A binder for this site on a PaaI family thioesterase from Alphaproteobacteria faces a mixed chemical problem. The helices offer aromatic and aliphatic side chains to bury, but beside them lie acids, amides and backbone groups that need hydrogen-bond partners once water is displaced. The binder here is a nanobody. All structures and binding outcomes below are computed, not measured.

Target sequence: MTTSLKKLQDFNELIAYADLVGLHIEEDDQGIITRLAAQQDNIGNEIIGAIHGGVVGGLLEHAASFHLLYELEDLKVTSRIINLSIDYLRPALLKDTFARAHVYKQGKRVVNVRIQAWQDDENRPVACGHAHFLIA

Starting nanobody: DVQLVESGGGLVQPGGSLRLSCAASGFTFSSSVMGWFRQAPGKEREFIGSIGPRGLTTFYAVSEKGRFTISRDNSKNTLYLQMNSLRPEDTAVYYCAALEKIGGGYKEYWGQGTLVTVSS

The two are predicted to dock like this:
């Protein structure tokens, strides 16, 4: 009973932000993929038509959070982000942007997650992130 | 007064499909995160999934395995749950829920539920 209520409240701000900027949680043969839909409101540099860096950062964070949320739900544990470091490699133009997270080190209390975001080619990312999550 | 009224439940054969509706009133539907839950006899209430205010972001419990789809129509203040490939273990009372932000916290509202029975 209380677990169900807690999950809805725990997800509220994550879901509300994701919905505001236009994130879609999808799945392919490699697992969860998060898509940031092309949306004019996300433009930060109108001269070149680039998506705001903060929105790209939000995509990276939410891709990591959604990945762990699906994985940890089966294990009945919770997670909280400790930090996120971002390398902005290329301007993200106004088109769909995708992100995928990978757990590359899982300790007892800390999970290390790498995230890549790309537009046309997964091998040419527009940004990469490295995050640590505290798990209970 | 906030009201959430589920409808569309009933008896359906295994493998069948059913669409549930939740009519909402008494709060700003278009700015609220909405969710679906269910409770089978003798079981704890189970989270099915949630949907953001604009209907763009959905999150589903892993156990649903892609059979259920949540959507909303903000022009009709209505939340939907499309259920496909139904199994006898999907038999439950289905509830919609809303979160309303009030000050520094949230208030949850629940519908009365609609019964779905999956049986041969």
């Amino acid at each position: 009973m209380t677990t169900s209520l807690k999950k809805l409240q725990d997800f509220n701000e994550l879901i509300a932000y994701a919905d505001l900027v236009g994130l879609h949680i999808e799945e392919d043969d490699q697992g969860i993929i998060t898509r940031l839909a092309a949306q004019q409101d996300n433009i930060g540099n109108e001269i070149i038509g680039a998506i705001h860096g903060g929105v790209v950062g939000g995509l990276l964070e939410h891709a990591a959070s959604f990945h762990l949320l699906y994985e940890l739900e089966d294990l009945k544990v919770t997670s909280r982000i400790i930090n996120l470091s971002i390398d902005y490699l290329r301007p993200a133009l106004l088109k769909d942007t995708f992100a995928r997270a990978h757990v590359y080190k899982q300790g007892k209390r800390v999970v290390n997650v790498r995230i890549q975001a790309w537009q046309d080619d997964e091998n040419r990312p527009v940004a990469c992130g490295h995050a640590h999550f505290l798990i209970a | 007064d906030v009201q959430l009224v589920e409808s569309g439940g009933g008896l359906v054969q295994p493998g069948g499909s059913l669409r549930l509706s939740c009519a909402a009133s008494g709060f700003t539907f278009s700015s609220s995160v909405m969710g679906w839950f269910r409770q089978a006899p003798g079981k704890e209430r189970e989270f099915i999934g949630s949907i953001g205010p604009r209907g763009l972001t959905t999150f589903y419990a892993v156990s649903e395995k892609g059979r259920f789809t949540i959507s909303r129509d903000n022009s009709k203040n209505t939340l939907y749950l499309q259920m496909n490939s139904l199994r006898p273990e999907d038999t439950a009372v289905y509830y919609c829920a809303a979160l309303e932000k009030i000050g520094g916290g949230y208030k949850e509202y629940w519908g009365q539920g609609t019964l779905v029975t999956v049986s041969s």

Numbering runs sequentially along each chain and follows no antibody scheme. Mutations are always in the binder, and each variant is made from the parent, meaning the best design so far.

How would you describe the impact of Leu56 to Ser with Glu108 to Ser on binding?

Prediction: Negative, most likely. In the parent, Leu56 in CDR2 rests against target His24 and hydrogen-bonds through its backbone to target Asp19 and His24, while Glu108 in CDR3 touches target Leu5. The variant has no reliable pose. Serine may be too small to preserve the packing, but either mutation could be responsible.

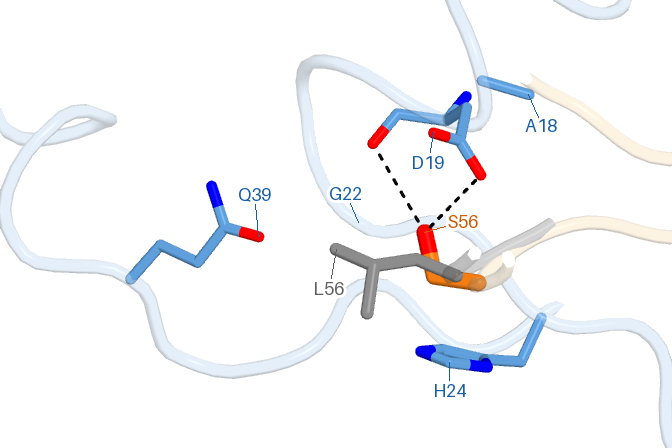
Leu56 to Ser near target Asp19 and His24, with the old side chain gray, the new one orange and target residues blue. In every panel, a dashed line is a polar contact in that particular model; the discussion ignores those that don't recur across predictions.

Is the Glu108 to Asp variant better, worse or the same as the parent for binding the target?

Prediction: About the same. The shorter acid loses target Leu5. Elsewhere, binder Phe59 gains contact with target Phe66, and binder Leu99 loses target Asn12. The glutamate's contact seems dispensable, though the parent is retained.

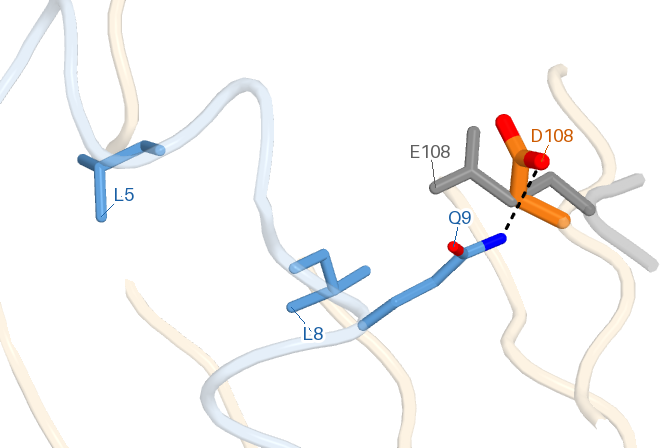
Glu108 to Asp beside target Leu5, Leu8 and Gln9.

Is Tyr106 to Asp with Glu108 to Asp harmful or helpful?

Prediction: Helpful, apparently. CDR3 gives up the tyrosine's hydrogen bond and packing with target Asn12, and both aspartates merely graze target Gln9. Binder Val33 gains target Ala16, and binder Lys65 and the backbone of Tyr60 reach target Tyr70, although binder Arg54 stops packing against target Asp19. Since Asp108 alone is neutral, the gain probably depends on Asp106, perhaps through a small shift in how the nanobody sits. Both mutations enter the new parent.

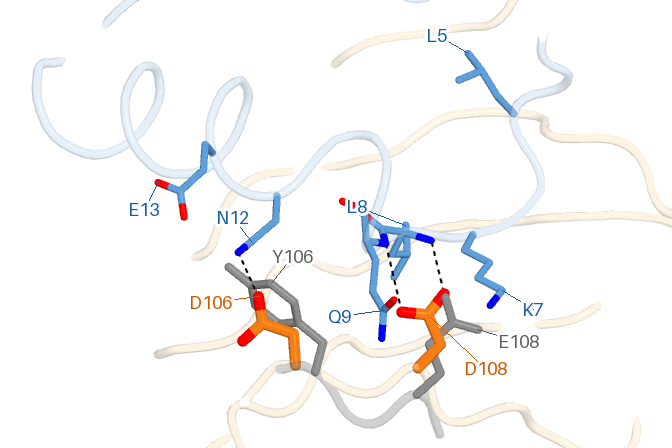
Tyr106 to Asp and Glu108 to Asp near target Leu5, Gln9 and Asn12.

True or false: Pro53 to Lys with Asp106 to His would outperform the parent in binding the target.

Prediction: False, it would underperform badly. The parent's Pro53 in CDR2 lies against target Asp19, whereas Asp106 only brushes target Gln9. The variant cannot be placed reliably. Losing the rigid proline may loosen CDR2, but this pair does not separate the two effects.

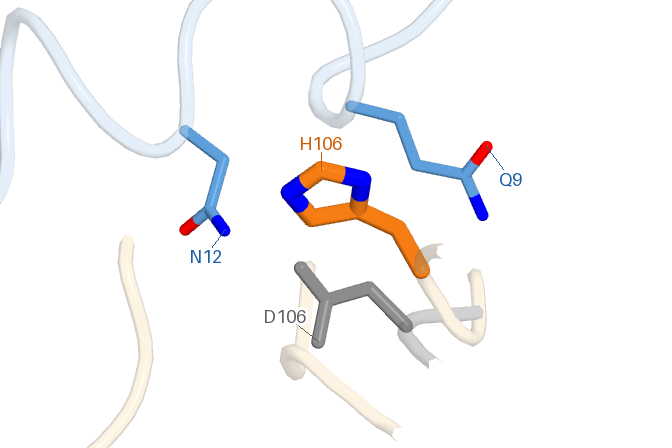
Asp106 to His, overlaid on the parent's pose near target Gln9 and Asn12.

If Phe59 were changed to Gly, would you call the result a stronger or weaker binder?

Prediction: Much weaker. This CDR2 ring sits among target Phe11, Ile25, Leu69, Tyr70 and Leu75. Glycine has no side chain to cover that hydrophobic patch, and no convincing complex emerges. Burial of the ring is likely a main support of the interface.

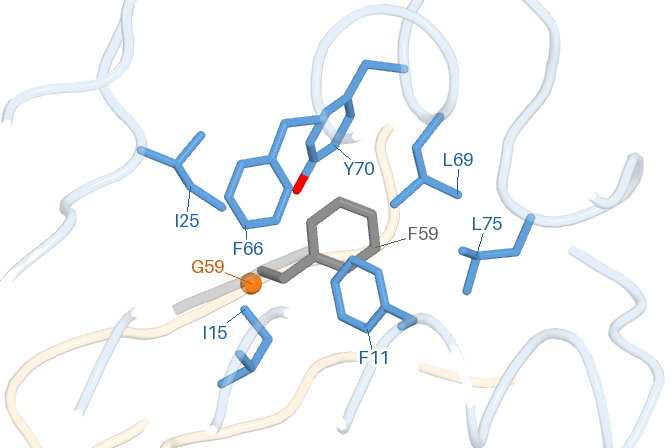
Phe59 to Gly among target Phe11, Ile25, Leu69, Tyr70 and Leu75.

What happens to binding when the binder carries Pro53 to Lys alone?

Prediction: Binding probably deteriorates sharply. Proline's contact with target Asp19 gives way to an uncertain pose, so this mutation is damaging even without His106. A lysine beside an acid looks attractive, but the compact ring and its restraint on the backbone appear to matter more than a possible salt bridge.

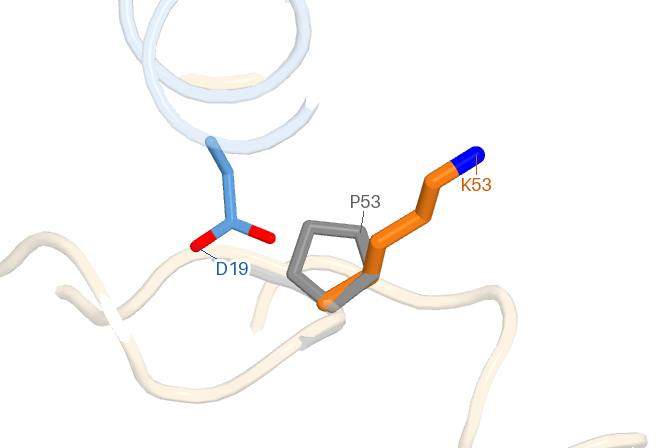
Pro53 to Lys, overlaid on the parent's pose beside target Asp19.

How would you describe the impact of Arg54 to Gly with Asp108 to Ser?

Prediction: Strongly negative, most likely. In CDR2, the Arg54 side chain hydrogen-bonds to target Gln39 and to the backbone of target Asp19 and Leu20, while Asp108 hardly meets the target. The variant finds no dependable orientation. Loss of the arginine's bonds is the likelier cause, though it is not isolated.

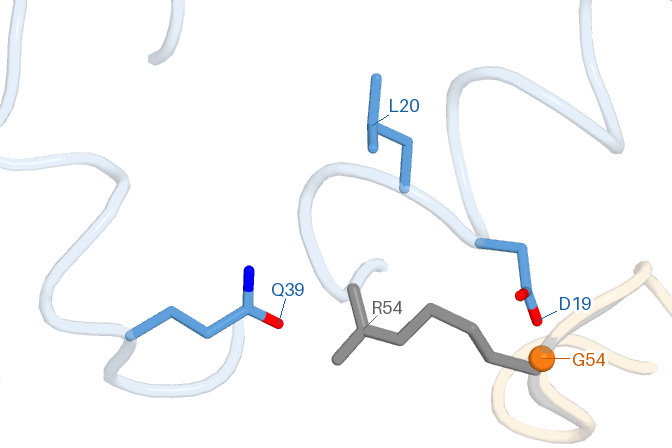
Arg54 to Gly near target Asp19, Leu20 and Gln39.

Is the Gly52 to Tyr variant better, worse or the same as the parent?

Prediction: Far worse. Gly52 in CDR2 only skims target Ile15 and Asp19, yet with tyrosine there the complex becomes uncertain. Light contact need not mean spare room: the ring may crowd the target or distort the loop.

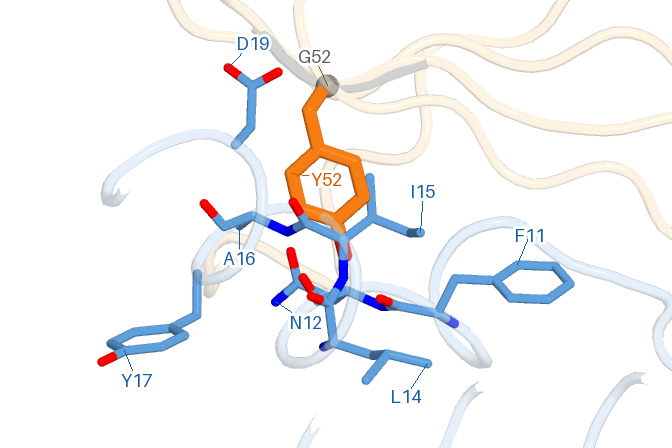
Gly52 to Tyr, overlaid on the parent's pose near target Ile15, Ala16 and Asp19.

Is Arg54 to His with Thr57 to Val harmful or helpful?

Prediction: Very harmful, apparently. The hydroxyl of Thr57 in CDR2 lies within hydrogen-bonding reach of the target backbone at Ala18, Asp19 and Leu23. Valine has a similar shape but no hydroxyl, and histidine lacks arginine's reach. No trustworthy pose remains, and either loss could explain that.

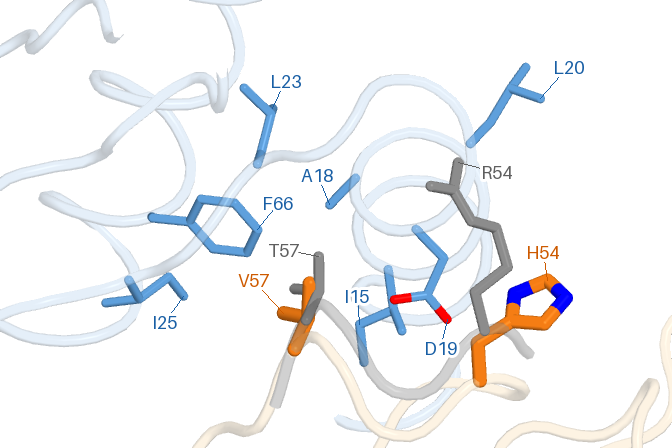
Thr57 to Val and Arg54 to His near target Ala18, Asp19, Leu20 and Leu23.

True or false: Pro53 to His with Thr57 to Arg would outperform the parent.

Prediction: False, it would fall far behind. Both original residues are compact and fit against target Asp19. Their larger replacements may disturb the loop's shape and its hydrogen bonds together, although the variant's placement is too uncertain to show how.

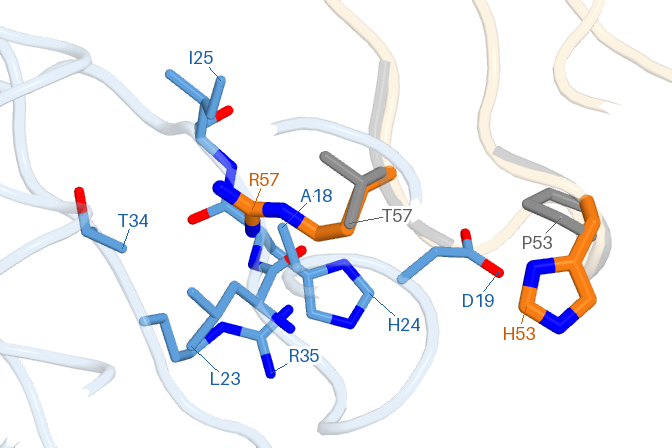
Thr57 to Arg and Pro53 to His, overlaid on the parent's pose near target Ala18, Asp19 and Leu23.

If Thr57 to Val and Asp106 to Tyr were made, would you call the result a stronger or weaker binder?

Prediction: Much weaker. Valine again removes the hydroxyl that bonds to the target backbone, and again no clear pose results. Tyr106 is compatible with a defined interface in the starting design, so suspicion falls mainly on Val57, though giving up Asp106 may add to the cost.

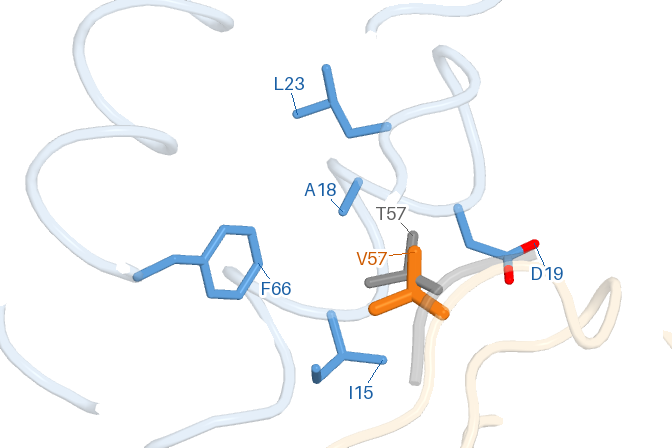
Thr57 to Val beside target Ile15, Ala18, Asp19 and Leu23.

What happens to binding when the binder carries Arg54 to Lys and Asp106 to Leu?

Prediction: Binding probably deteriorates greatly. Lysine keeps the positive charge but lacks the branched set of hydrogen-bond donors that arginine offers to target Asp19, Leu20 and Gln39. Leucine puts a nonpolar group where the acid brushes target Gln9. Either might account for the absence of a settled pose.

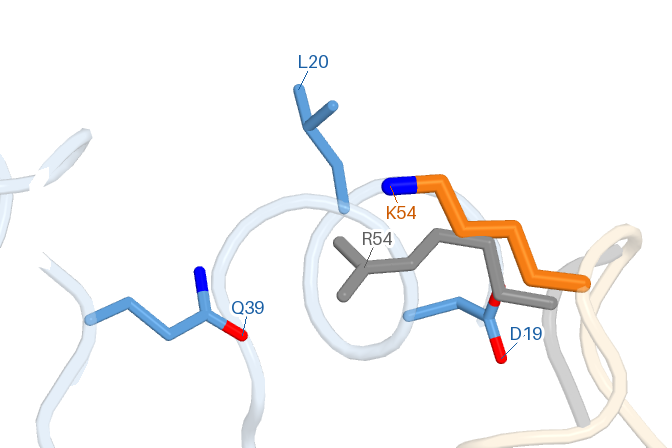
Arg54 to Lys near target Asp19, Leu20 and Gln39.

How would you describe the impact of Thr57 to Tyr with Asp106 to Gln?

Prediction: Strongly negative, most likely. Tyrosine has a hydroxyl, but at the far end of a ring, where it probably cannot reproduce threonine's bonds to the target backbone. The variant has no credible placement, and the share due to removing the charge at 106 is unknown.

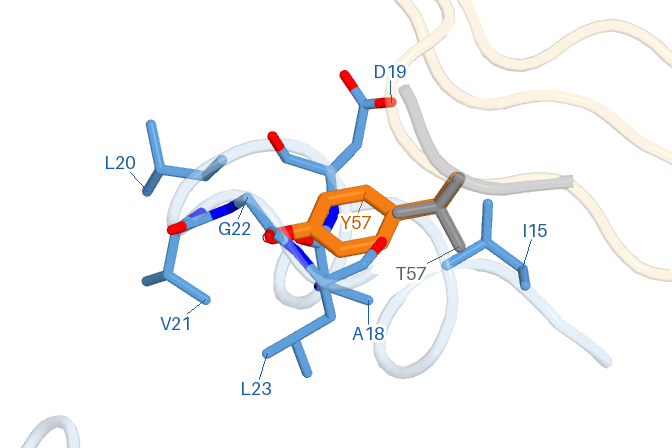
Thr57 to Tyr, overlaid on the parent's pose near target Ala18, Asp19 and Leu23.

Is the Gly55 to Tyr variant better, worse or the same as the parent?

Prediction: Far worse. The backbone of Gly55 in CDR2 hydrogen-bonds to target Asp19, and with tyrosine the binding geometry is unresolved. A bulky side chain may not fit here, or may disfavor the turn that presents this bond.

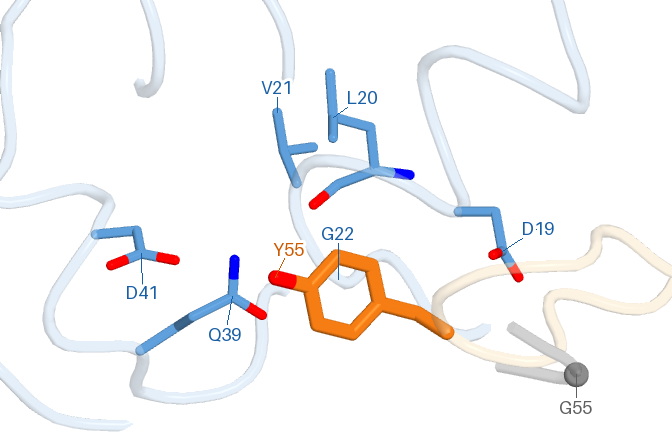
Gly55 to Tyr, overlaid on the parent's pose near target Asp19, Gly22 and Gln39.

Is Lys107 to Asn harmful or helpful?

Prediction: Helpful, apparently. Neither residue at this CDR3 position makes lasting contact with the target, so the contacts do not explain the gain. An effect on loop conformation or overall charge is possible. Asn107 joins Asp106 and Asp108 in the new parent.

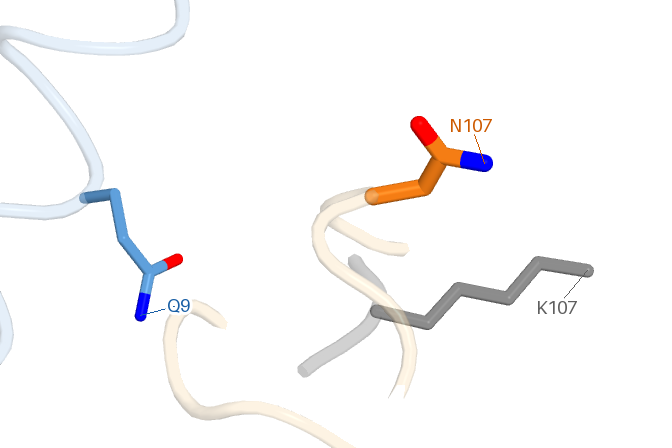
Lys107 to Asn, shown with target Gln9.

True or false: Leu56 to Asn with Asp106 to Tyr would outperform the parent.

Prediction: False, it would underperform. Asn56 keeps leucine's contacts, adds a hydrogen bond to the backbone of target Asp19, and lies against target Asp19 and Gly22. Tyr106 leans on target Gln9. However, binder Arg54 loses its side-chain bonds to target Gln39 and the Asp19 backbone, and binder Phe59 loses target Ile25. The local gains seem to be outweighed by those losses, which cannot be assigned to one mutation.

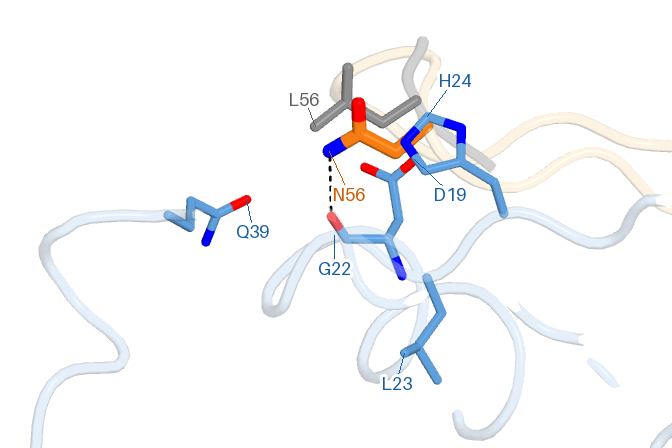
Leu56 to Asn near target Asp19, Gly22 and His24.

If Leu56 to Ile and Ile102 to Val were made, would you call the result a stronger or weaker binder?

Prediction: Stronger. Ile56 loses the backbone hydrogen bond to target His24 but keeps the one to Asp19, and its packing spreads from target His24 to Asp19 and Gly22 as well. Position 102 in CDR3 has no persistent contact before or after. Isoleucine's branched, nonpolar shape may suit this surface, though an indirect contribution from Val102 is possible. Both mutations are carried forward.

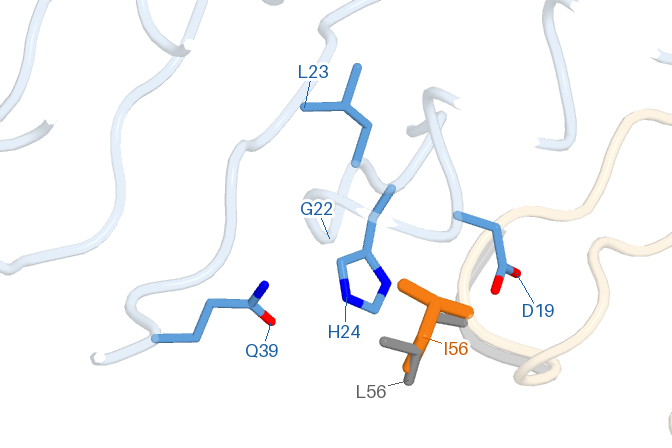
Leu56 to Ile near target Asp19, Gly22 and His24.

What happens to binding when the binder carries Gly55 to Ala and Asp108 to Gly?

Prediction: Binding probably stays level. Ala55 only grazes target Asp19, without glycine's backbone hydrogen bond, and position 108 stays in faint contact with target Leu5. Binder Ser50 gains contact with target Phe11, which may compensate. In this pairing, position 55 seems to accept a methyl group, unlike the earlier tyrosine ring. The parent is retained.

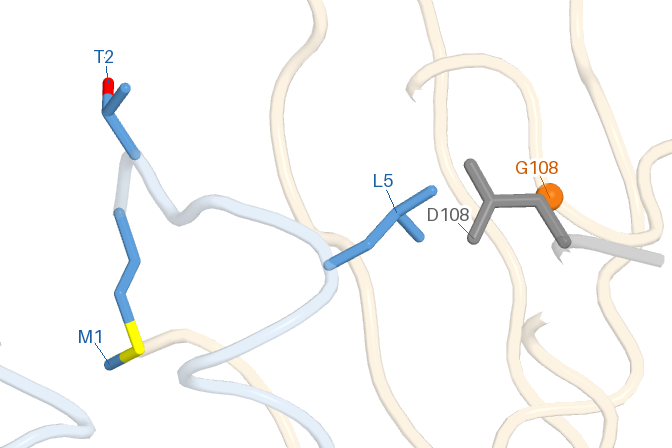
Asp108 to Gly near target Met1, Thr2 and Leu5.

The best design overall carries Leu56 to Ile, Ile102 to Val, Tyr106 to Asp, Lys107 to Asn and Glu108 to Asp. It is predicted to bind far better than the starting nanobody, and its interface is modelled with confidence.

Final sequence: DVQLVESGGGLVQPGGSLRLSCAASGFTFSSSVMGWFRQAPGKEREFIGSIGPRGITTFYAVSEKGRFTISRDNSKNTLYLQMNSLRPEDTAVYYCAALEKVGGGDNDYWGQGTLVTVSS

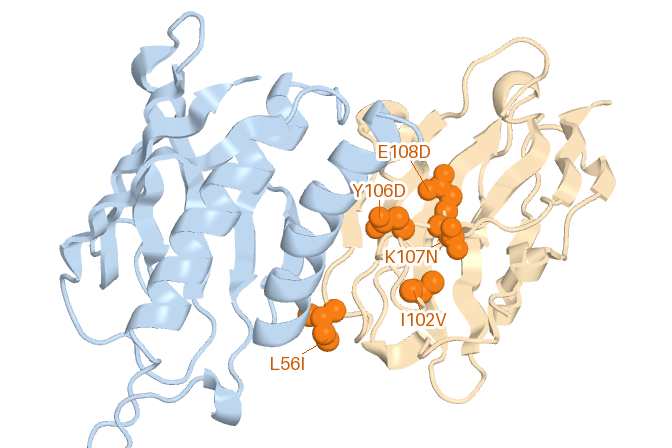
The whole final complex, with the target pale blue, the binder pale orange and side chains that differ from the start as orange spheres.

The predictions favor a binder whose CDR2 meets both the nonpolar and the polar demands of this site. Binder Phe59 supplies a large hydrophobic ring for the patch around target Phe11, Ile25, Leu69 and Tyr70, flanked by framework residues Phe47 and Val62. Binder Thr57 supplies a short, hydroxyl-bearing side chain for the target backbone around Asp19, and Arg54 supplies long-reaching hydrogen-bond donors, although the evidence for both comes from paired mutations. Around this core, binder Val33, Phe37 and Leu99 cover the target's helical stretch from Leu5 to Ala16, and binder Lys65 forms a salt bridge with target Glu27.

The favored CDR2 also keeps glycine at 52, proline at 53, a very small residue at 55 and a branched hydrophobic one at 56. In CDR3, the predictions prefer Asp106 and Asn107 despite their having little or no direct contact, while position 108 appears tolerant. They disfavor bulk at 52, 53, 55 or 57, removal of the ring at 59, and replacements that copy only the shape of Thr57 or the charge of Arg54.